Engineer: How does a small protein grip a surface where leucines, valines and a phenylalanine lie beside charged loops? Covering hydrophobic groups pays, but stripping water from charges costs. The target is a nucleotidyltransferase family protein from Azohydromonas, and the design is a 67-residue minibinder.

Target: MLLAAGFSARFGTDKRVARLAEGDTLLERSLRVWVEALGPVSVALRAEDAALALRVEALGGHPLSCTRSEEGLGATLAQAAAQLPPGPVLVGLADMPFVQPQTLRALARRLEDGAEIVAPYFGERRGNPVGFAAARRELLLGLSGDRGAGALLHALPLERVAVEDAGVLLDIDRPGDLEAGTGG

Starting binder: SPLVFDDELMEAIREIFEEHNGSVPAEEFSRRLMARGYSSADAYEVAILILTGALDIPTDIRGRQRR

Analyst: The structures and every shift in binding described here come from computation, with no measurement to confirm them.

Engineer: What does A41L/E45S/R66P do to the starting binder?

Analyst: Predicted affinity falls, so the start stays. Originally, binder A41 grazes target A149 and G150, E45 rests on target L143, and R66 lies against target M96 and L169 while hydrogen-bonding to N128. The variant cannot be placed reliably. Proline may disrupt the strand at 66, but the three effects cannot be separated.

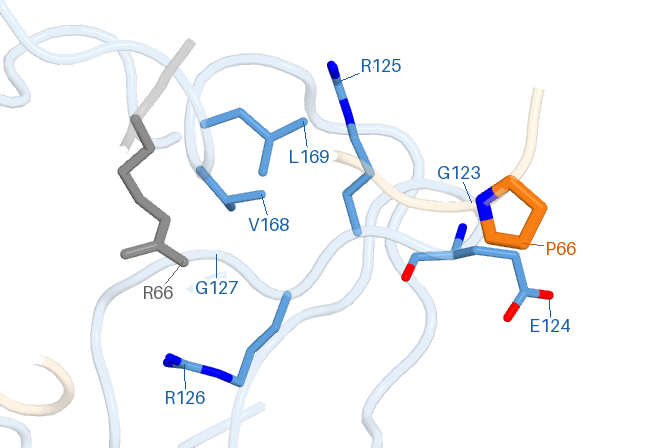
R66P laid onto the earlier pose near target R125, R126 and L169, with the old side chain gray, the new one orange and target residues blue. Each close-up shows one of several predicted models, with close polar atoms joined by dashes; the description keeps to bonds found in a majority of the models.

Engineer: And L51V/G63I?

Analyst: This also lowers predicted affinity and is dropped. In the binder's third helix, L51 contacts target V130 and F132, and its backbone bonds to target R126. The backbone of binder G63 bonds to target R125. No dependable pose emerges, though valine may reach less well, or isoleucine may strain a loop suited to glycine.

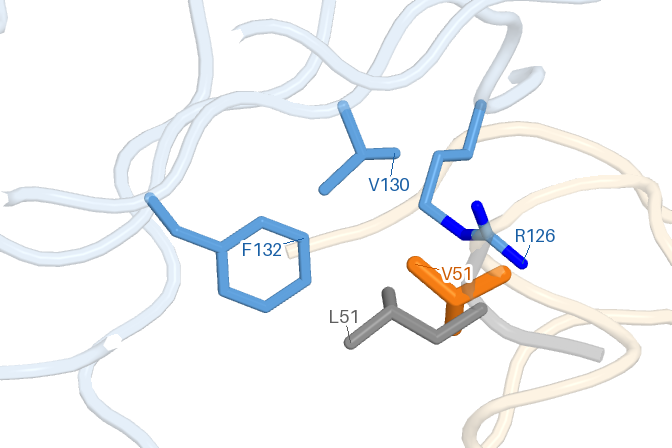
L51V laid onto the earlier pose, beside target R126, V130 and F132.

Engineer: What about S40R/T52V/R66Y?

Analyst: Predicted affinity rises, making this the best design so far. Binder R40 settles against target A149 and G150, where serine only brushed G150. V52 keeps threonine's contacts with target V91 and F132 and its backbone bond to N128, but loses target L77. Y66 gives up arginine's contacts, while binder E45 gains a hydrogen bond to the target's G74 backbone. Replacing a hydroxyl with a methyl plausibly suits the nonpolar surroundings of 52, although no single change can take the credit.

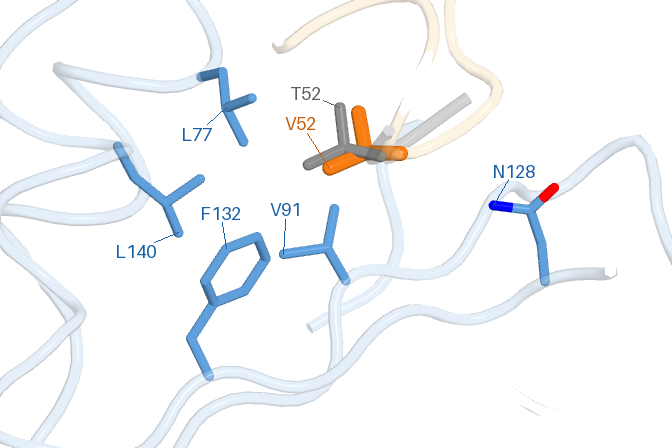
T52V among target L77, V91, N128 and F132.

Engineer: Building on that, how does V52H fare?

Analyst: Predicted affinity falls sharply, so valine stays. It sits against target V91 and F132, whereas histidine leaves the binder without a credible placement. The ring is probably too large or too polar for a spot that accommodates threonine and valine.

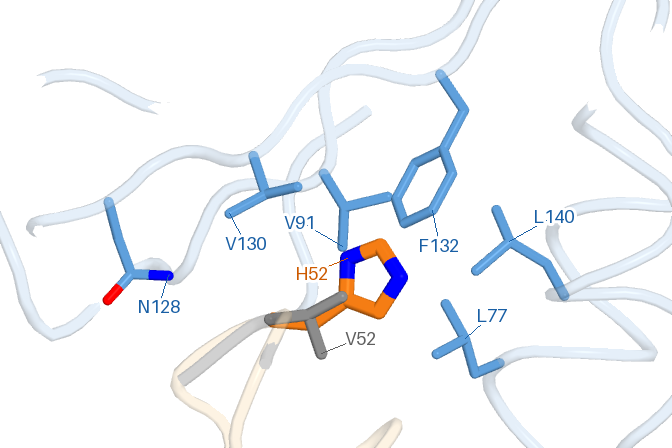
V52H laid onto the earlier pose, near target V91, V130 and F132.

Engineer: What happens with L51D?

Analyst: There is a large fall in predicted affinity, and leucine is retained. The aspartate variant has no trustworthy pose. It would put a charge where leucine covers target V130 and F132, likely sacrificing hydrophobic contact while paying to shed water.

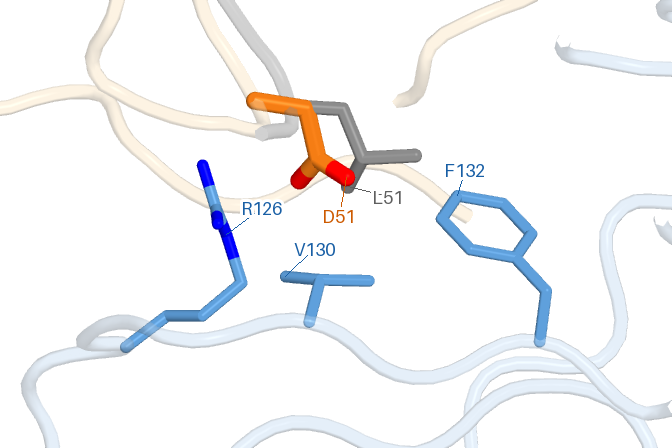
L51D laid onto the earlier pose, with target R126, V130 and F132.

Engineer: And E45L/L51H?

Analyst: Again predicted affinity falls steeply, and neither change is kept. Leucine cannot make the side-chain hydrogen bond from binder E45 to target G74, and histidine brings polarity to target V130 and F132. Either could matter, but with the pose uncertain, both explanations are inferences.

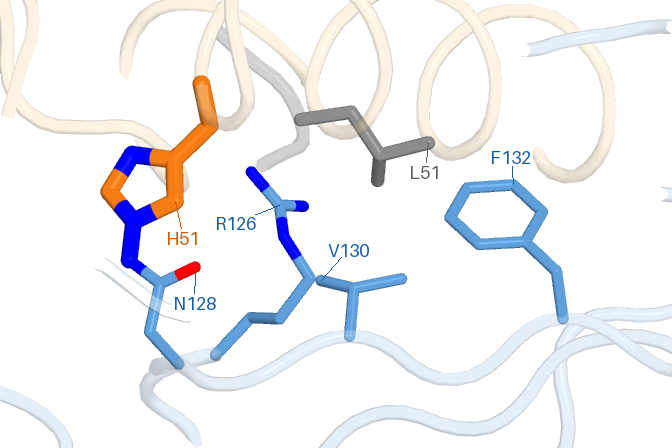
L51H beside target R126, N128, V130 and F132.

Engineer: How does R40L/Y44R compare?

Analyst: Its predicted affinity falls below that of the best design so far, which stands. Binder Y44 spreads across target L139, G142, L143, A149, L152 and L153, and bonds to the L139 backbone. Arginine retains only L153. Binder L40 also loses the contacts with target A149 and G150. Although binder L51 gains contact with target R126, the reduced coverage probably outweighs that.

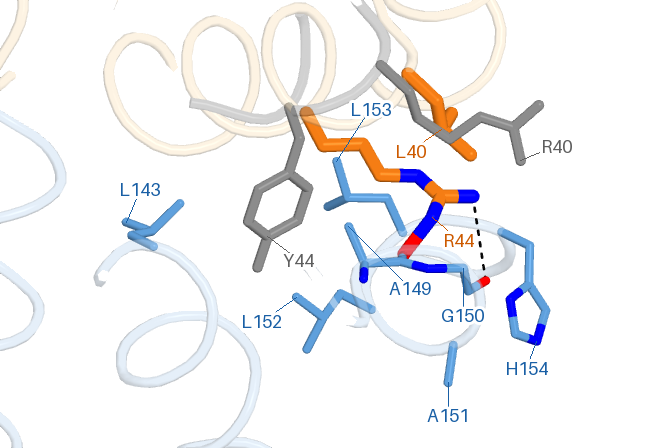
R40L/Y44R near target L143, A149, G150 and L153.

Engineer: What comes of Y44F/R67M?

Analyst: A rise in predicted affinity, so both carry forward. Binder F44 loses the hydrogen bond and the contact with target L152, but keeps tyrosine's other partners, and binder I48 now reaches target L139. Position 67 merely goes from skimming target R126 to skimming L156. The hydroxyl at 44 appears dispensable, though the gain belongs to the pair.

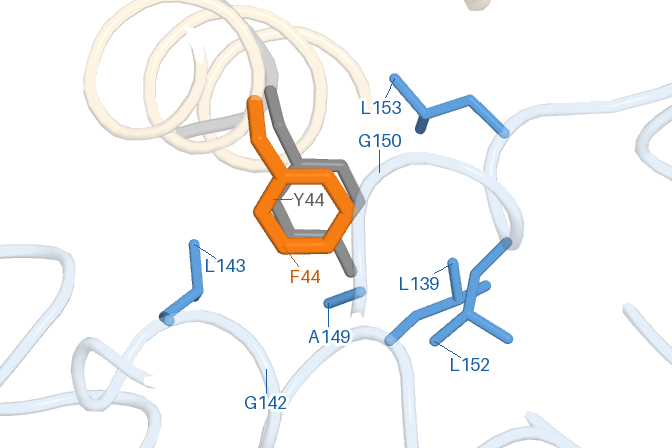
Y44F among target L139, G142, L143, A149 and L153.

Engineer: And E27M/A41V?

Analyst: Predicted affinity falls, and the pair is set aside. Binder E27 touches target L153 and H154 and hydrogen-bonds to the histidine, while methionine keeps only nonbonded contact with H154. Neither residue at 41 has a steady partner. Binder F44 also loses target G142, and I48 loses target L139, so the missing hydrogen bond may be only part of the cause. A new salt bridge from binder R64 to target D171 evidently does not compensate.

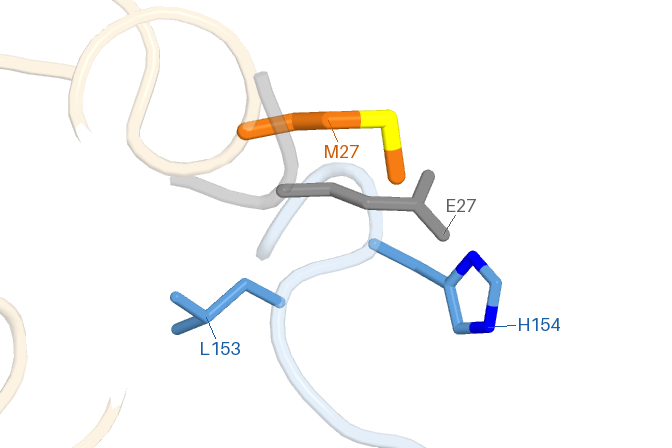
E27M beside target L153 and H154.

Engineer: What does Q65Y do?

Analyst: It raises predicted affinity and joins the design. The local contacts do not explain why: glutamine touches and hydrogen-bonds to target Y121, whereas tyrosine hardly reaches target R126. However, the pose shifts. Binder T59 forms a backbone-to-backbone hydrogen bond with target R126, and binder L51 gains contact with R126 and a backbone bond to target N128. These may outweigh what is lost, namely the contacts of binder A26 and E27 with target L153 and the bond to target H154.

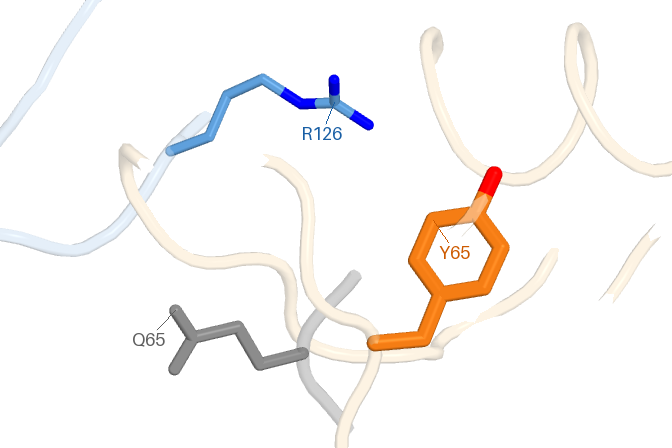
Q65Y near target R126, with the old binder laid onto the new pose.

Engineer: How about L51I/G53R?

Analyst: Predicted affinity falls a long way, so both are discarded. Isoleucine still meets target R126 and V130, but loses F132 and the backbone bond to N128. Binder R53 presses on N128, which glycine scarcely touched, and binder I61 loses its hold on target Y121 and E124. Branching nearer the backbone may fit poorly at 51, or arginine may distort the loop at 53.

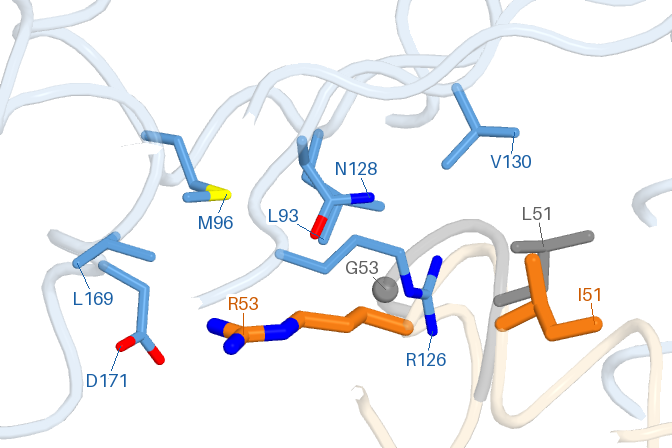
L51I/G53R among target L93, R126, N128 and V130.

Engineer: What is the result for D6N/A54L?

Analyst: Predicted affinity rises, giving a new best design so far. Binder A54 only grazes target L73 and L93, while leucine nestles against target L3, L77 and L93. Position 6 has no lasting target contact before or after. Filling hydrophobic space at 54 is the likelier cause, although no variant isolates it.

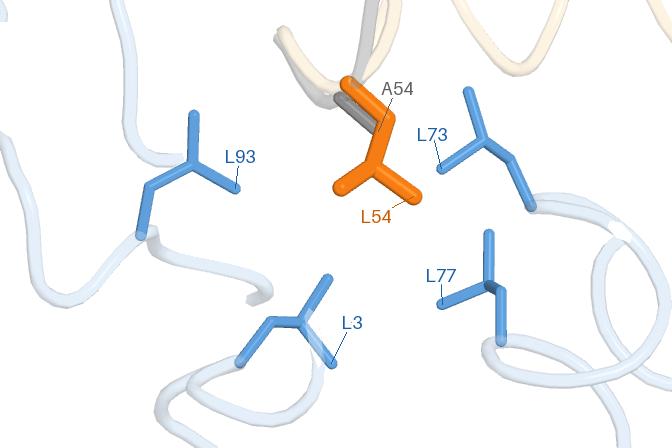
A54L with target L3, L73, L77 and L93.

Engineer: And A41P/E45W/T59A?

Analyst: Predicted affinity falls heavily, and none is adopted. Beforehand, binder A41 touches target A149, E45 lies on target G74 and L143, and T59 grips target R126. Afterwards there is no reliable pose. Proline might disturb the helix, tryptophan might crowd its neighbours, and alanine lacks threonine's hydrogen-bonding hydroxyl.

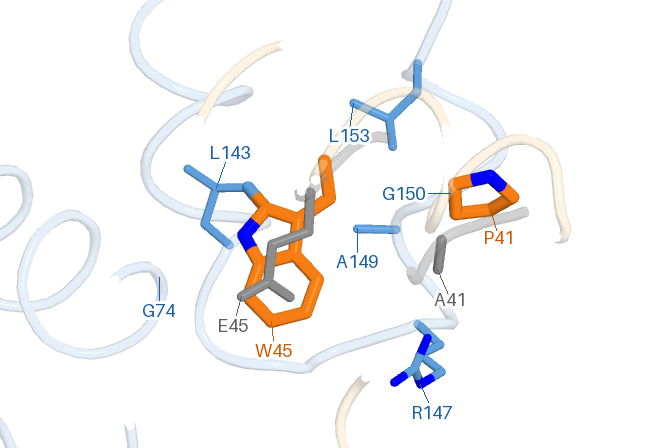
A41P/E45W near target G74, L143, R147 and A149.

Engineer: What about T59D alone?

Analyst: The fall in predicted affinity is large, so threonine remains. T59 lies against target R126 and makes both a backbone pairing and another hydrogen bond with it. Aspartate might seem a natural partner for arginine, yet it holds no steady contact. The pose shifts, and binder L51 loses target R126 and N128, despite gains elsewhere such as binder P2 meeting target E71. Threonine's shape and hydroxyl probably support the pairing in a way that charge cannot replace.

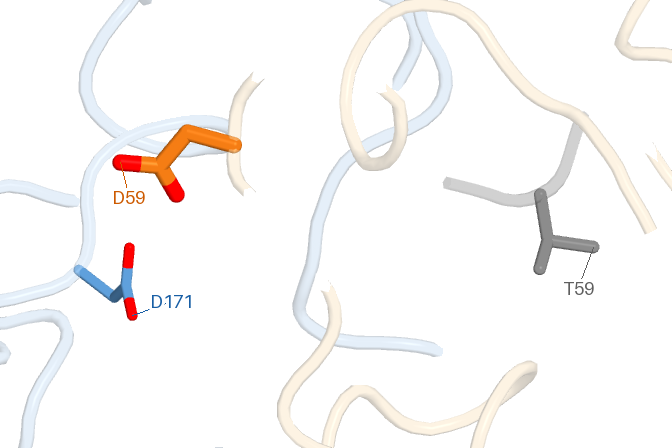
T59D with target D171, the old binder laid onto the new pose.

Engineer: And A41P alone?

Analyst: Predicted affinity is essentially unchanged, and alanine stays. Proline touches target R147 instead of A149, while binder F44 loses target A151, and binder E45 and I48 lose target L143. Proline is often tolerated near the start of a helix, which may apply here. The fall with A41P/E45W/T59A therefore points to the other two changes, or to the combination.

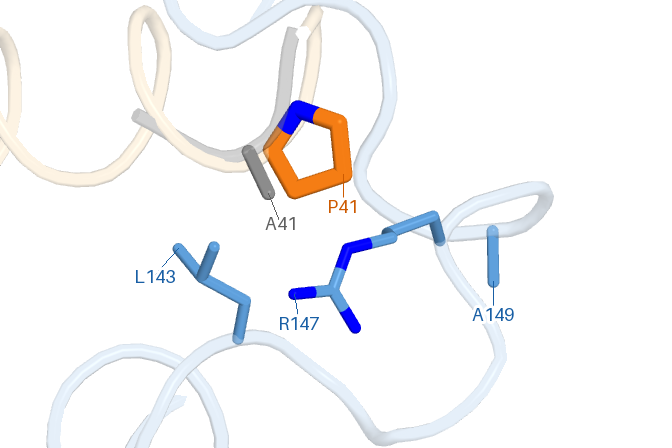
A41P beside target L143, R147 and A149.

Engineer: Which design is best overall?

Analyst: The one carrying D6N/S40R/Y44F/T52V/A54L/Q65Y/R66Y/R67M. Its predicted affinity is far above the start's, and its interface is modelled with confidence.

Final binder: SPLVFNDELMEAIREIFEEHNGSVPAEEFSRRLMARGYSRADAFEVAILILVGLLDIPTDIRGRYYM

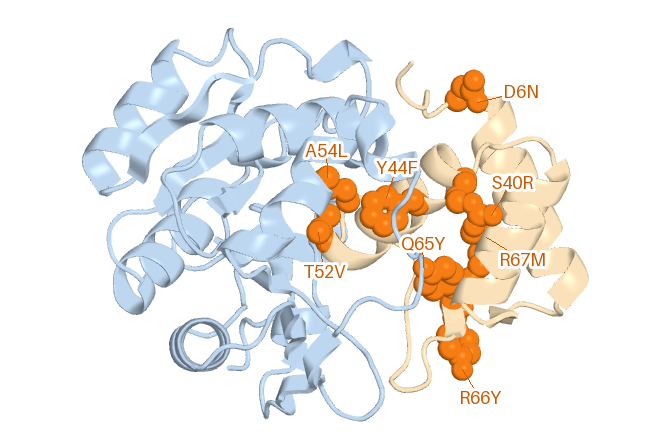
The whole final complex, with the target pale blue, the binder pale orange and side chains that differ from the start as orange spheres.

Engineer: So what does this target want from a binder?

Analyst: The predictions favor a closely fitted hydrophobic face on the third helix and the loop after it. That means phenylalanine at 44 against target L139, L143 and L153, leucine at 51 on V130 and F132, compact valine at 52 beside V91 and F132, and leucine at 54 reaching L3, L77 and L93. Binder I48 and L49 extend that face onto target L143 and L73.

They also favor hydrogen bonds along the target's polar loop: the backbones of binder 51 and 52 to N128, threonine at 59 to R126, and the backbone of binder I61 to E124. Tyrosine at 65 seems to help indirectly, through the pose.

The clearest things to avoid are aspartate at 51 or 59 and histidine at 52. Other replacements for binder L51, and arginine at 44, look unfavorable too, though that evidence comes only from combined changes.